# Side-chain swaps in a nanobody against a Chloroflexota cupin

The target was a cupin from an unclassified Chloroflexota bacterium, and the sequence used may be one domain of the protein.

Target sequence: MSRPELEARLRSEGLDAGAWSNGPGDRYAAHLHGYDKVLVCTAGSIRFGLPEHGGSAVLAVGDRLDLPAGTTHDAVVGPAGVTCLEADLPAGRLAELCRRVAGEW

Its site consisted mainly of strands and loops between Asp16 and Tyr35, together with the acidic Glu86 and Asp88. It offered aromatic rings, negative charges and backbone groups available for hydrogen bonding.

Starting nanobody: QVQLVESGGGLVQPGGSLRLSCAASGSISNAQEVGWYRQAPGEQRESVASMFKDGSISYADSVKGRFTISRDNAKNTVALQMNSLKPEDTAVYYCHARFREGRRYINYWGQGTQVTVSS

Here is the predicted structure of the unmutated complex.
Amino acid sequence: MSRPELEARLRSEGLDAGAWSNGPGDRYAAHLHGYDKVLVCTAGSIRFGLPEHGGSAVLAVGDRLDLPAGTTHDAVVGPAGVTCLEADLPAGRLAELCRRVAGEW
Amino acid sequence: QVQLVESGGGLVQPGGSLRLSCAASGSISNAQEVGWYRQAPGEQRESVASMFKDGSISYADSVKGRFTISRDNAKNTVALQMNSLKPEDTAVYYCHARFREGRRYINYWGQGTQVTVSS
Repeated sequence: MSRPELEARLRSEGLDAGAWSNGPGDRYAAHLHGYDKVLVCTAGSIRFGLPEHGGSAVLAVGDRLDLPAGTTHDAVVGPAGVTCLEADLPAGRLAELCRRVAGEW
Repeated sequence: QVQLVESGGGLVQPGGSLRLSCAASGSISNAQEVGWYRQAPGEQRESVASMFKDGSISYADSVKGRFTISRDNAKNTVALQMNSLKPEDTAVYYCHARFREGRRYINYWGQGTQVTVSS
């Protein structure tokens, strides 16, 4: 699914997404936000570490992560960099922390 | 467009303190994120401290309890107080700001300021 199709899919759910990109191997310290986030990888890959949940979520192109408010996460950008779409929501709009595979959402 | 200029870097002994300051040429009050990254030679750039639009603050585990981020929106400045400095804190420190403009997130970076922690 192309980036414009992914943007349209998010918009059909009422999600106002913006895009961002990062370079290969960029790292982000663990943190949390007081709002919900929906993330979709549109190029490259990124791994989100989820220390309170004992694991991680790797997003390849078309994969989605629903990240409820208050979920601690860190990140490591994949070897080819990453571009993601991100939509921020008021807390309580996402039912659960959930990774959704391309084609299944 | 925002320009970011760092200051306050230098040479300090282990256990010492430095205060980094970042002056922004425009308003940072609407930034999604403002903060500090660092990069040592041969290493990946890493987030050190960030302040988000919702008021939350994030620190790298390696600096928690030693570094404190603050900002002054009226002066368009972001500061990093660095205490109990260690040789592993040696790096170029970059000021960072992230904005939402329409359908894009846009990142601005300073040119960096060197921090060297050595006996």

Residues are numbered sequentially along each chain, not by an antibody scheme. The nanobody's CDR3 lay along target Asp16 to Trp20, its CDR2 met the loop from target Ala30 to Tyr35, and its framework rested on target Gly25 and Tyr28.

All structures and binding effects described here were predicted by computation, and none was measured experimentally. Each mutant was built from and compared with the template, meaning the best design up to that point. Swaps always refer to the binder.

## Ser56Trp, Arg100Leu and Asn107Thr

This mutant was predicted to bind worse, and its placement was uncertain. Binder Arg100 had formed a salt bridge with target Asp16 and a hydrogen bond to the target's Ala17 backbone, neither of which a leucine side chain can make. That loss was a plausible cause, since the other swapped residues had only grazed the target.

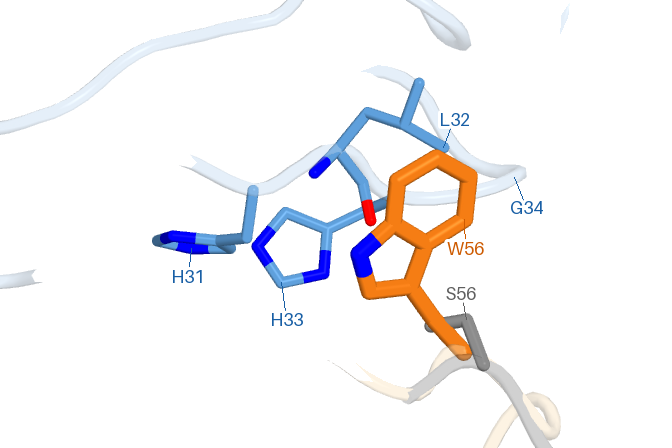
Ser56Trp on the template's pose near target His31 to Gly34, with the old side chain gray, the new one orange and target residues blue. In every panel, a dashed line is a polar contact in that particular model; the text counts only contacts that most of the models share.

## Asn30Gly, Ser56Asn and Glu101Arg

These swaps ranked far higher and were carried forward. Binder positions 30 and 101 had no stable target contact before or after, and Asn56 only brushed target Leu32, His33 and Gly34. New hydrogen bonds appeared in the framework, from the binder's Arg45 backbone to the target's Arg27 backbone, and from binder Ser47 to the target's Ala29 backbone. The nanobody may have settled differently, but no single swap could be credited.

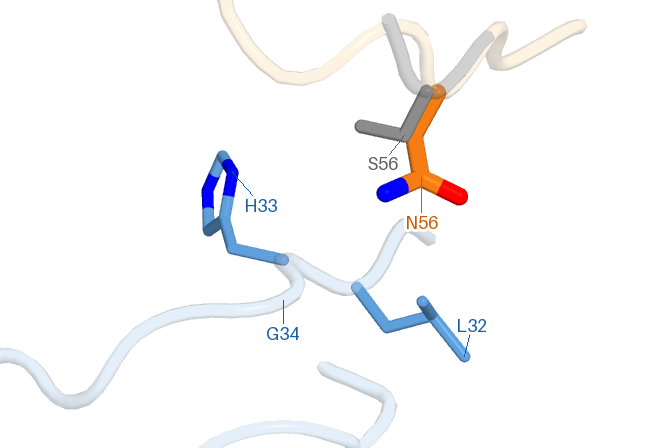
Ser56Asn beside target Leu32, His33 and Gly34.

## Ser58Glu and Arg100Tyr

Predicted binding was far worse, with no reliable pose. Binder Ser58 had hydrogen-bonded to the backbone of target Ala30 and leaned on target His31, where a longer, charged glutamate may not have fitted. Tyrosine at 100 also removed the charge that had paired with target Asp16.

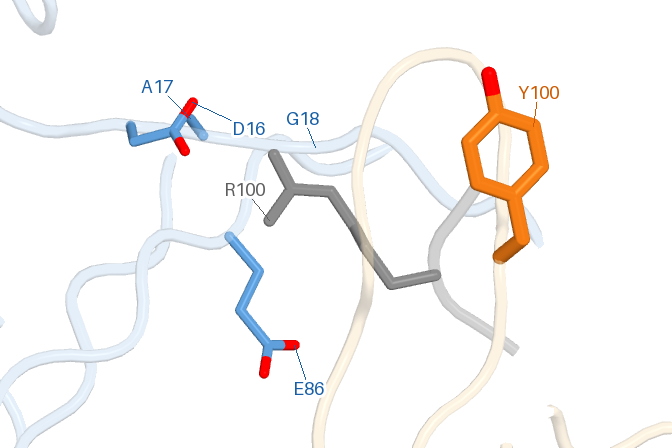
Arg100Tyr near target Asp16, Ala17, Gly18 and Glu86.

## Asp54Asn, Asn56Val, Tyr105Arg and Asn107Gly

The mutant ranked far lower and could not be placed with confidence. Binder Tyr105 had covered target Gly18, Ala19, Trp20 and Glu86, a surface that probably suited a flat ring better than flexible arginine. Glycine also lacked the side chain of binder Asn107, which in this template had hydrogen-bonded to the target's Ser21 backbone.

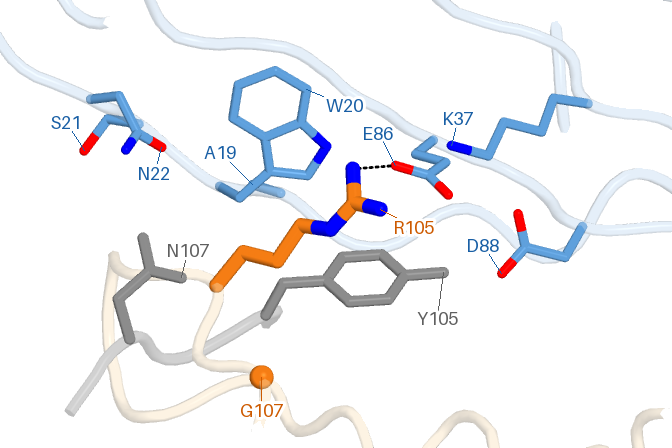
Tyr105Arg and Asn107Gly near target Ala19 to Asn22 and Glu86.

## Asn56Arg, Tyr59Phe and Arg100Leu

This combination was predicted to bind far worse and had no dependable pose. Leucine again removed the salt bridge to target Asp16. Binder Tyr59 had only skimmed target Ala29, so its hydroxyl seemed a smaller loss, although a bulky Arg56 beside the target loop may have contributed.

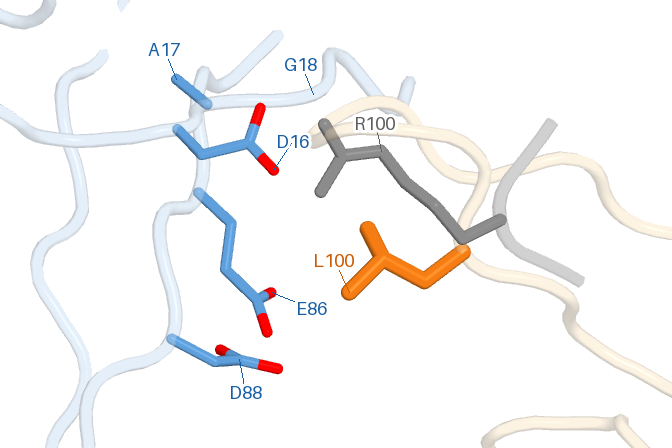
Arg100Leu on the template's pose near target Asp16, Ala17 and Gly18.

## Gln32Ser, Phe52Asn and Tyr105His

Together these ranked far lower, leaving the interface unresolved. Binder Phe52 had rested against target His31 and His33, while Gln32 had scarcely reached target Asp88. Making both Phe52 and Tyr105 smaller and more polar probably weakened packing in separate parts of the site.

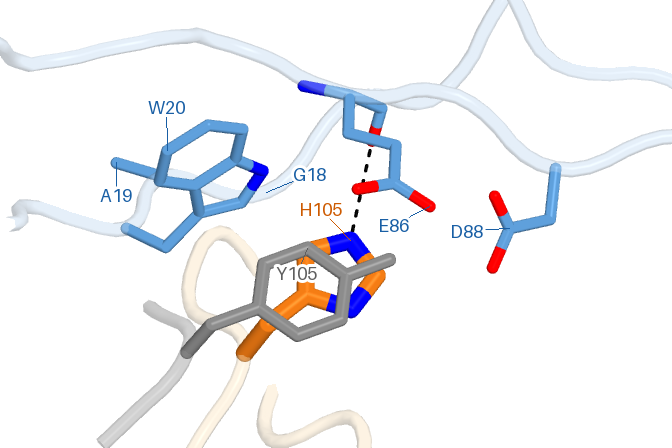
Tyr105His near target Gly18, Ala19, Trp20 and Glu86.

## Ser58Thr and Arg103Leu

The pair was predicted to bind far worse. Binder Leu103 kept the backbone hydrogen bond with target Ala19 and removed a positive charge near target Arg11. Binder Arg100 and Tyr105 even gained hydrogen bonds, to the target's Asp16 backbone and Asp88 respectively. Thr58 stayed against target His31 but lost serine's bond to target Ala30. These mixed changes did not explain so large a drop.

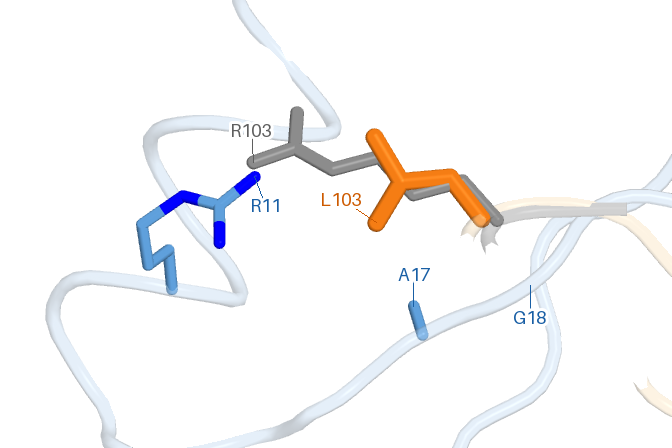
Arg103Leu beside target Arg11, Ala17 and Gly18.

## Arg98Asp, Arg103Gly and Tyr105Asn

This mutant ranked far below the template and lacked a trustworthy pose. Binder Arg98 had lain against target Trp20 and formed a salt bridge with target Glu86. Aspartate likely turned that attraction into repulsion, while asparagine at 105 gave up the ring that had covered the same patch.

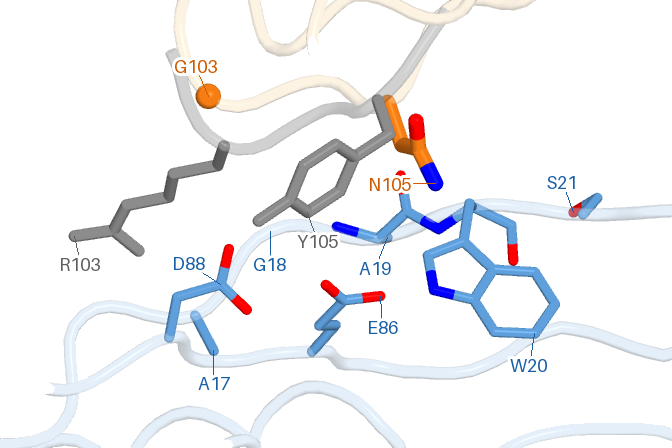
Tyr105Asn and Arg103Gly on the template's pose along target Ala17 to Ser21.

## Arg103Ser, Arg104Pro and Tyr105Val

Modelled binding was far worse, and no clear pose emerged. Binder Arg103 and Tyr105 had both paired their backbones with target Ala19. Although Arg104 had made little contact, a proline there restricts the backbone and could have distorted that pairing. Valine also offered less packing surface than tyrosine.

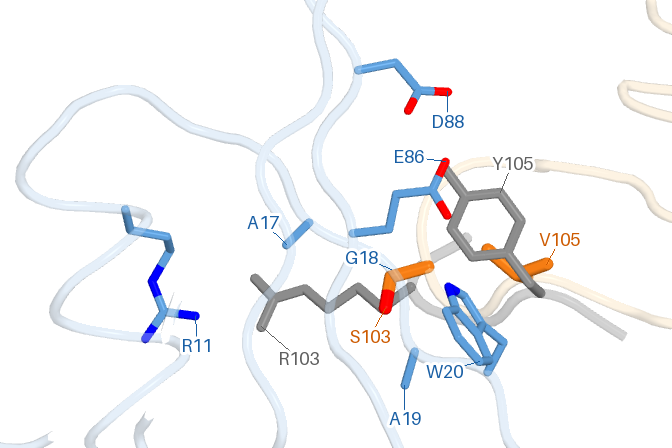
Tyr105Val and Arg103Ser near target Arg11 and Ala17 to Trp20.

## Ser58Lys and Tyr59Gly

These neighboring swaps ranked far lower, with the binder's position in doubt. Lysine may have been too long for the space beside target Ala30 and His31. Binder Tyr59 had offered the target little, but flexible glycine could have loosened CDR2.

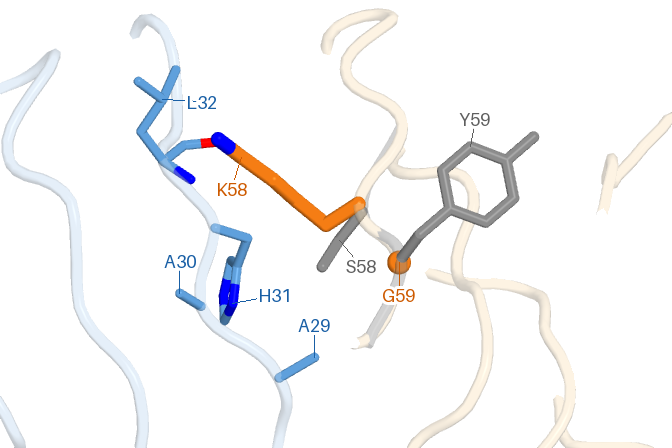
Ser58Lys and Tyr59Gly on the template's pose near target Ala29 to Leu32.

## Phe52Tyr, Tyr59Asp and Arg98Lys

The mutant ranked about level with the template and was not adopted. Binder Tyr52 still lay against target His31 and His33, Lys98 against target Trp20, and Asp59 lightly against target Ala29. The salt bridge to target Glu86 disappeared, as did binder Ser58's bond to target Ala30, suggesting that the preserved packing mattered more than either.

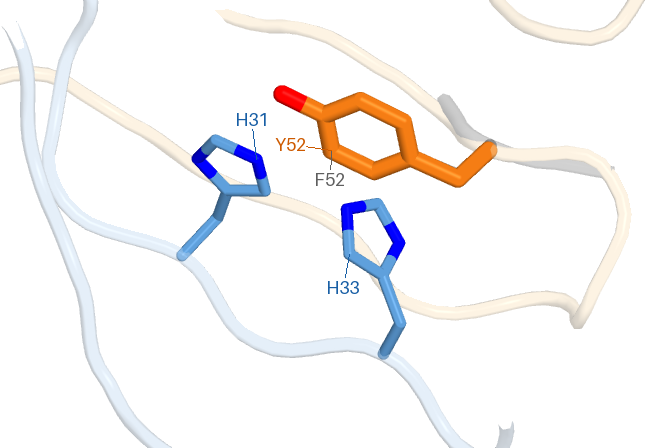
Phe52Tyr beside target His31 and His33.

## Glu33Ala, Val34Ile, Lys53Asp and Asn107Asp

This set was predicted to bind far worse and gave no convincing pose. Of the replaced residues, only Asn107 had held a steady contact, its hydrogen bond to the target's Ser21 backbone. Aspartate cannot donate such a bond, but indirect effects of the other swaps were also possible.

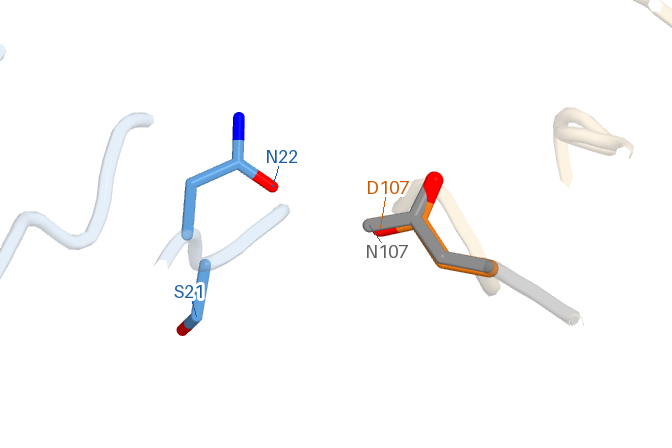
Asn107Asp on the template's pose beside target Ser21 and Asn22.

## Arg98Leu, Arg100Ile, Arg104Leu and Tyr105Phe

The resulting mutant ranked far lower, and its contacts could not be assigned reliably. Its more hydrophobic CDR3 lacked the arginines that had paired with target Glu86 and Asp16, probably leaving those acids without partners.

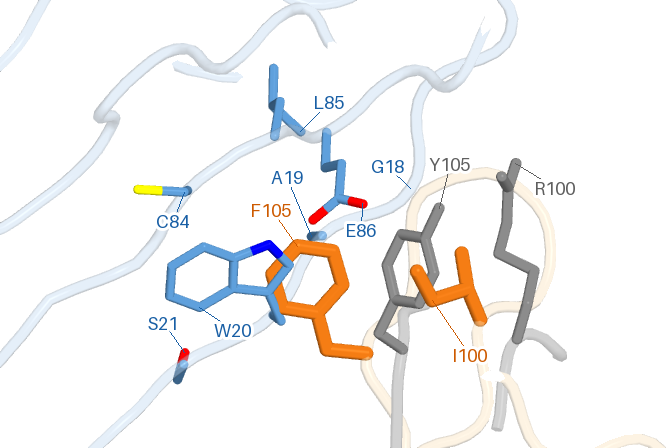
Tyr105Phe and Arg100Ile on the template's pose near target Gly18 to Ser21 and Glu86.

## Asp54Ala, Arg98Leu and Tyr105Phe

Far worse binding was predicted, without a settled pose. Binder Asp54 had hydrogen-bonded to the target's Gly34 backbone and touched target Tyr35. Alanine removed that polar group, and leucine removed the charge facing target Glu86. Either loss could have mattered, so the cost of dropping Tyr105's hydroxyl remained unknown.

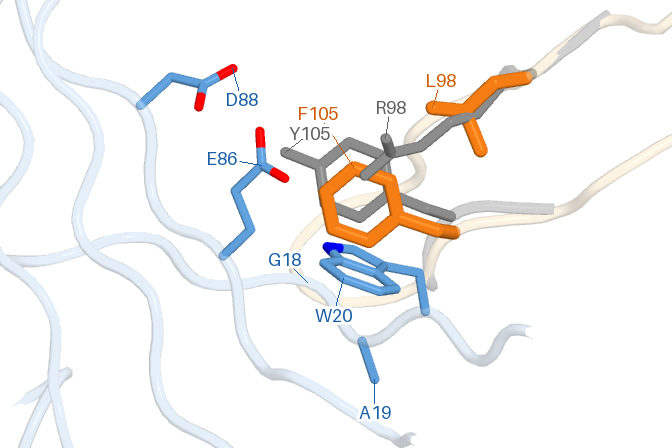
Tyr105Phe and Arg98Leu on the template's pose near target Trp20, Glu86 and Asp88.

## Asp54Asn and Tyr105Asp

This pair ranked far lower and had no secure placement. Aspartate at 105 replaced a broad ring with a negative charge near target Glu86 and Asp88, probably adding repulsion to lost packing. The milder Asp54Asn may also have disturbed the bond to target Gly34.

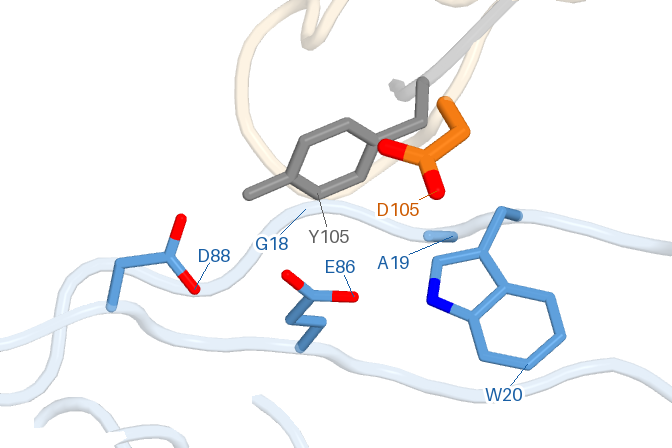
Tyr105Asp on the template's pose near target Trp20, Glu86 and Asp88.

## Gly30Asn, Asn56Ser, Ser58Ala and Arg101Glu

The mutant was predicted to bind worse. Binder Ser56 gained a hydrogen bond to the target's Leu32 backbone, while Ala58 kept contact with target His31 but lost the bond to target Ala30. Because the previously adopted swaps were all reversed too, the decline could not be pinned on alanine.

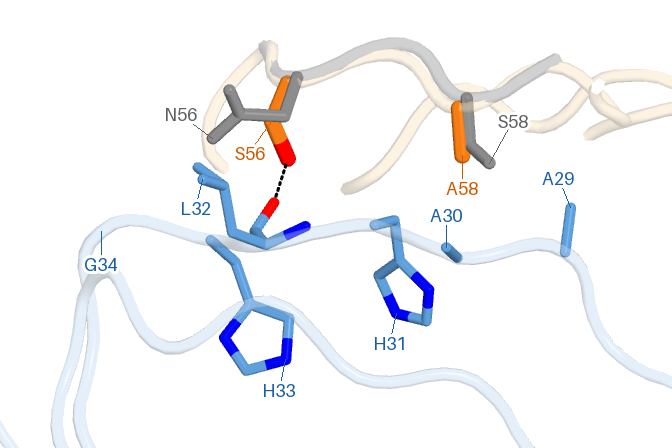
Ser58Ala and Asn56Ser along target Ala29 to Gly34.

## Gln32Lys, Glu33Ala, Val34Ile and Lys53Asp

This mutant ranked higher and became the template. Binder Lys32, like the glutamine before it, only grazed target Asp88. Asp53 now brushed target Tyr35, and positions 33 and 34 still made no lasting contact.

Glu33Ala, Val34Ile and Lys53Asp had ranked far lower when accompanied by Asn107Asp, so the difference lay in adding Lys32, keeping Asn107, or both. Attraction between lysine and target Asp88 was a plausible contribution.

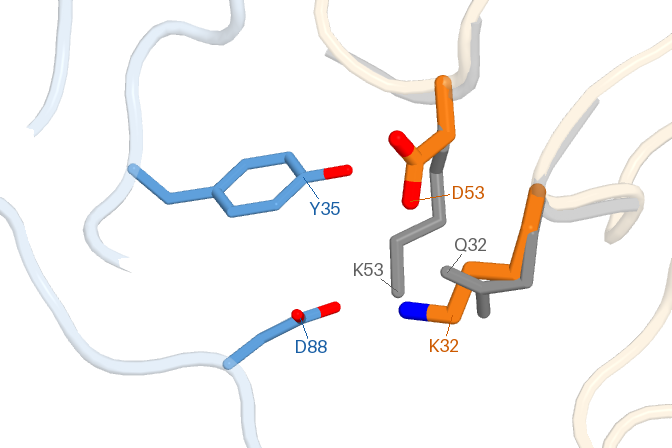
Gln32Lys and Lys53Asp with target Tyr35 and Asp88.

## Asn56Arg and Ser58Ala

Against the new template, predicted binding was far worse and the pose was unreliable. Alanine removed the hydroxyl facing target Ala30, while arginine may have crowded target Leu32 to Gly34, which binder Asn56 had touched only lightly. The earlier mutant containing Arg56 had also fallen sharply.

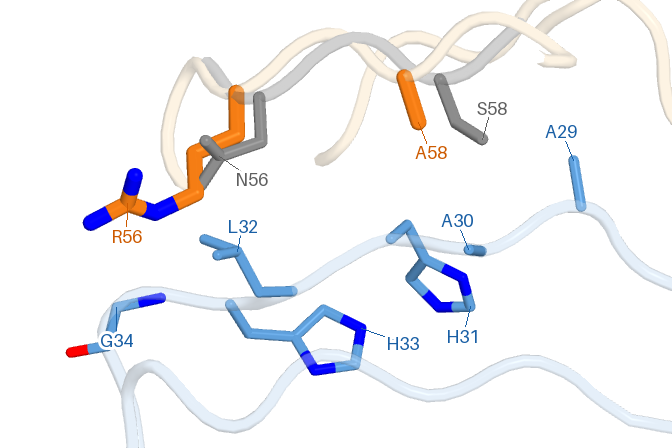
Asn56Arg and Ser58Ala along target Ala29 to Gly34.

## Ser58Ala and Asn107Asp

This mutant was predicted to bind better, and both swaps were kept. Binder Ala58 traded the hydrogen bond to target Ala30 for packing against target His31, and Asp107 retained only a light touch on target Ser21. Elsewhere, binder Lys32 formed a salt bridge with target Asp88, and binder Arg98 gained hydrogen bonds to the target's Ser21 backbone and Asn22.

Those gains may have outweighed the lost bonds. Each swap had previously appeared in lower-ranked mutants, a reminder that a combination's result need not apply to each of its members.

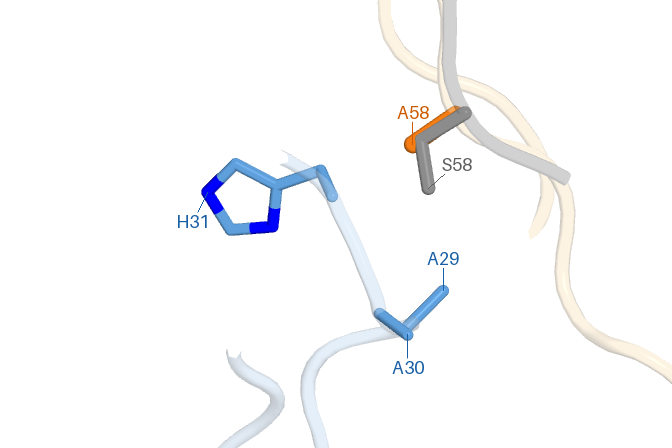
Ser58Ala beside target Ala29, Ala30 and His31.

## The final design

The last mutant was the best overall and ranked far higher than the starting nanobody, with a confidently predicted interface. It carried Asn30Gly, Gln32Lys, Glu33Ala, Val34Ile, Lys53Asp, Ser56Asn, Ser58Ala, Glu101Arg and Asn107Asp.

Final sequence: QVQLVESGGGLVQPGGSLRLSCAASGSISGAKAIGWYRQAPGEQRESVASMFDDGNIAYADSVKGRFTISRDNAKNTVALQMNSLKPEDTAVYYCHARFRRGRRYIDYWGQGTQVTVSS

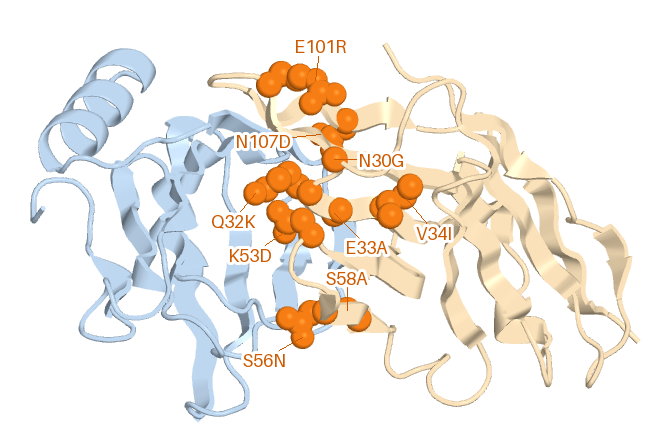
The final complex, with the target pale blue, the binder pale orange and side chains that differ from the start as orange spheres.

## What this target wanted from a binder

The predictions favored positive binder side chains facing the target's acids: Arg100 at Asp16 and Lys32 at Asp88. Binder position 98 suited a long, basic residue against target Trp20, although its original salt bridge to target Glu86 was absent from the final design. Binder Tyr105 covered the strand around target Ala19, and every mutant that replaced it ranked far lower.

At the target's His31 to Tyr35 loop, the favored binder had an aromatic ring at 52, aspartate at 54, a modest side chain at 56, and alanine or serine at 58. Framework residues Tyr37, Gln44, Arg45 and Ser47 completed the interface along target Gly25 to Ala29.

The predictions argued against uncharged replacements at binder positions 98 and 100, acids at 98 or 105, bulk at 56 or 58, and changes likely to disrupt the backbone pairing of 103 and 105. Since no swap was tried alone, each of these preferences was an inference from combinations.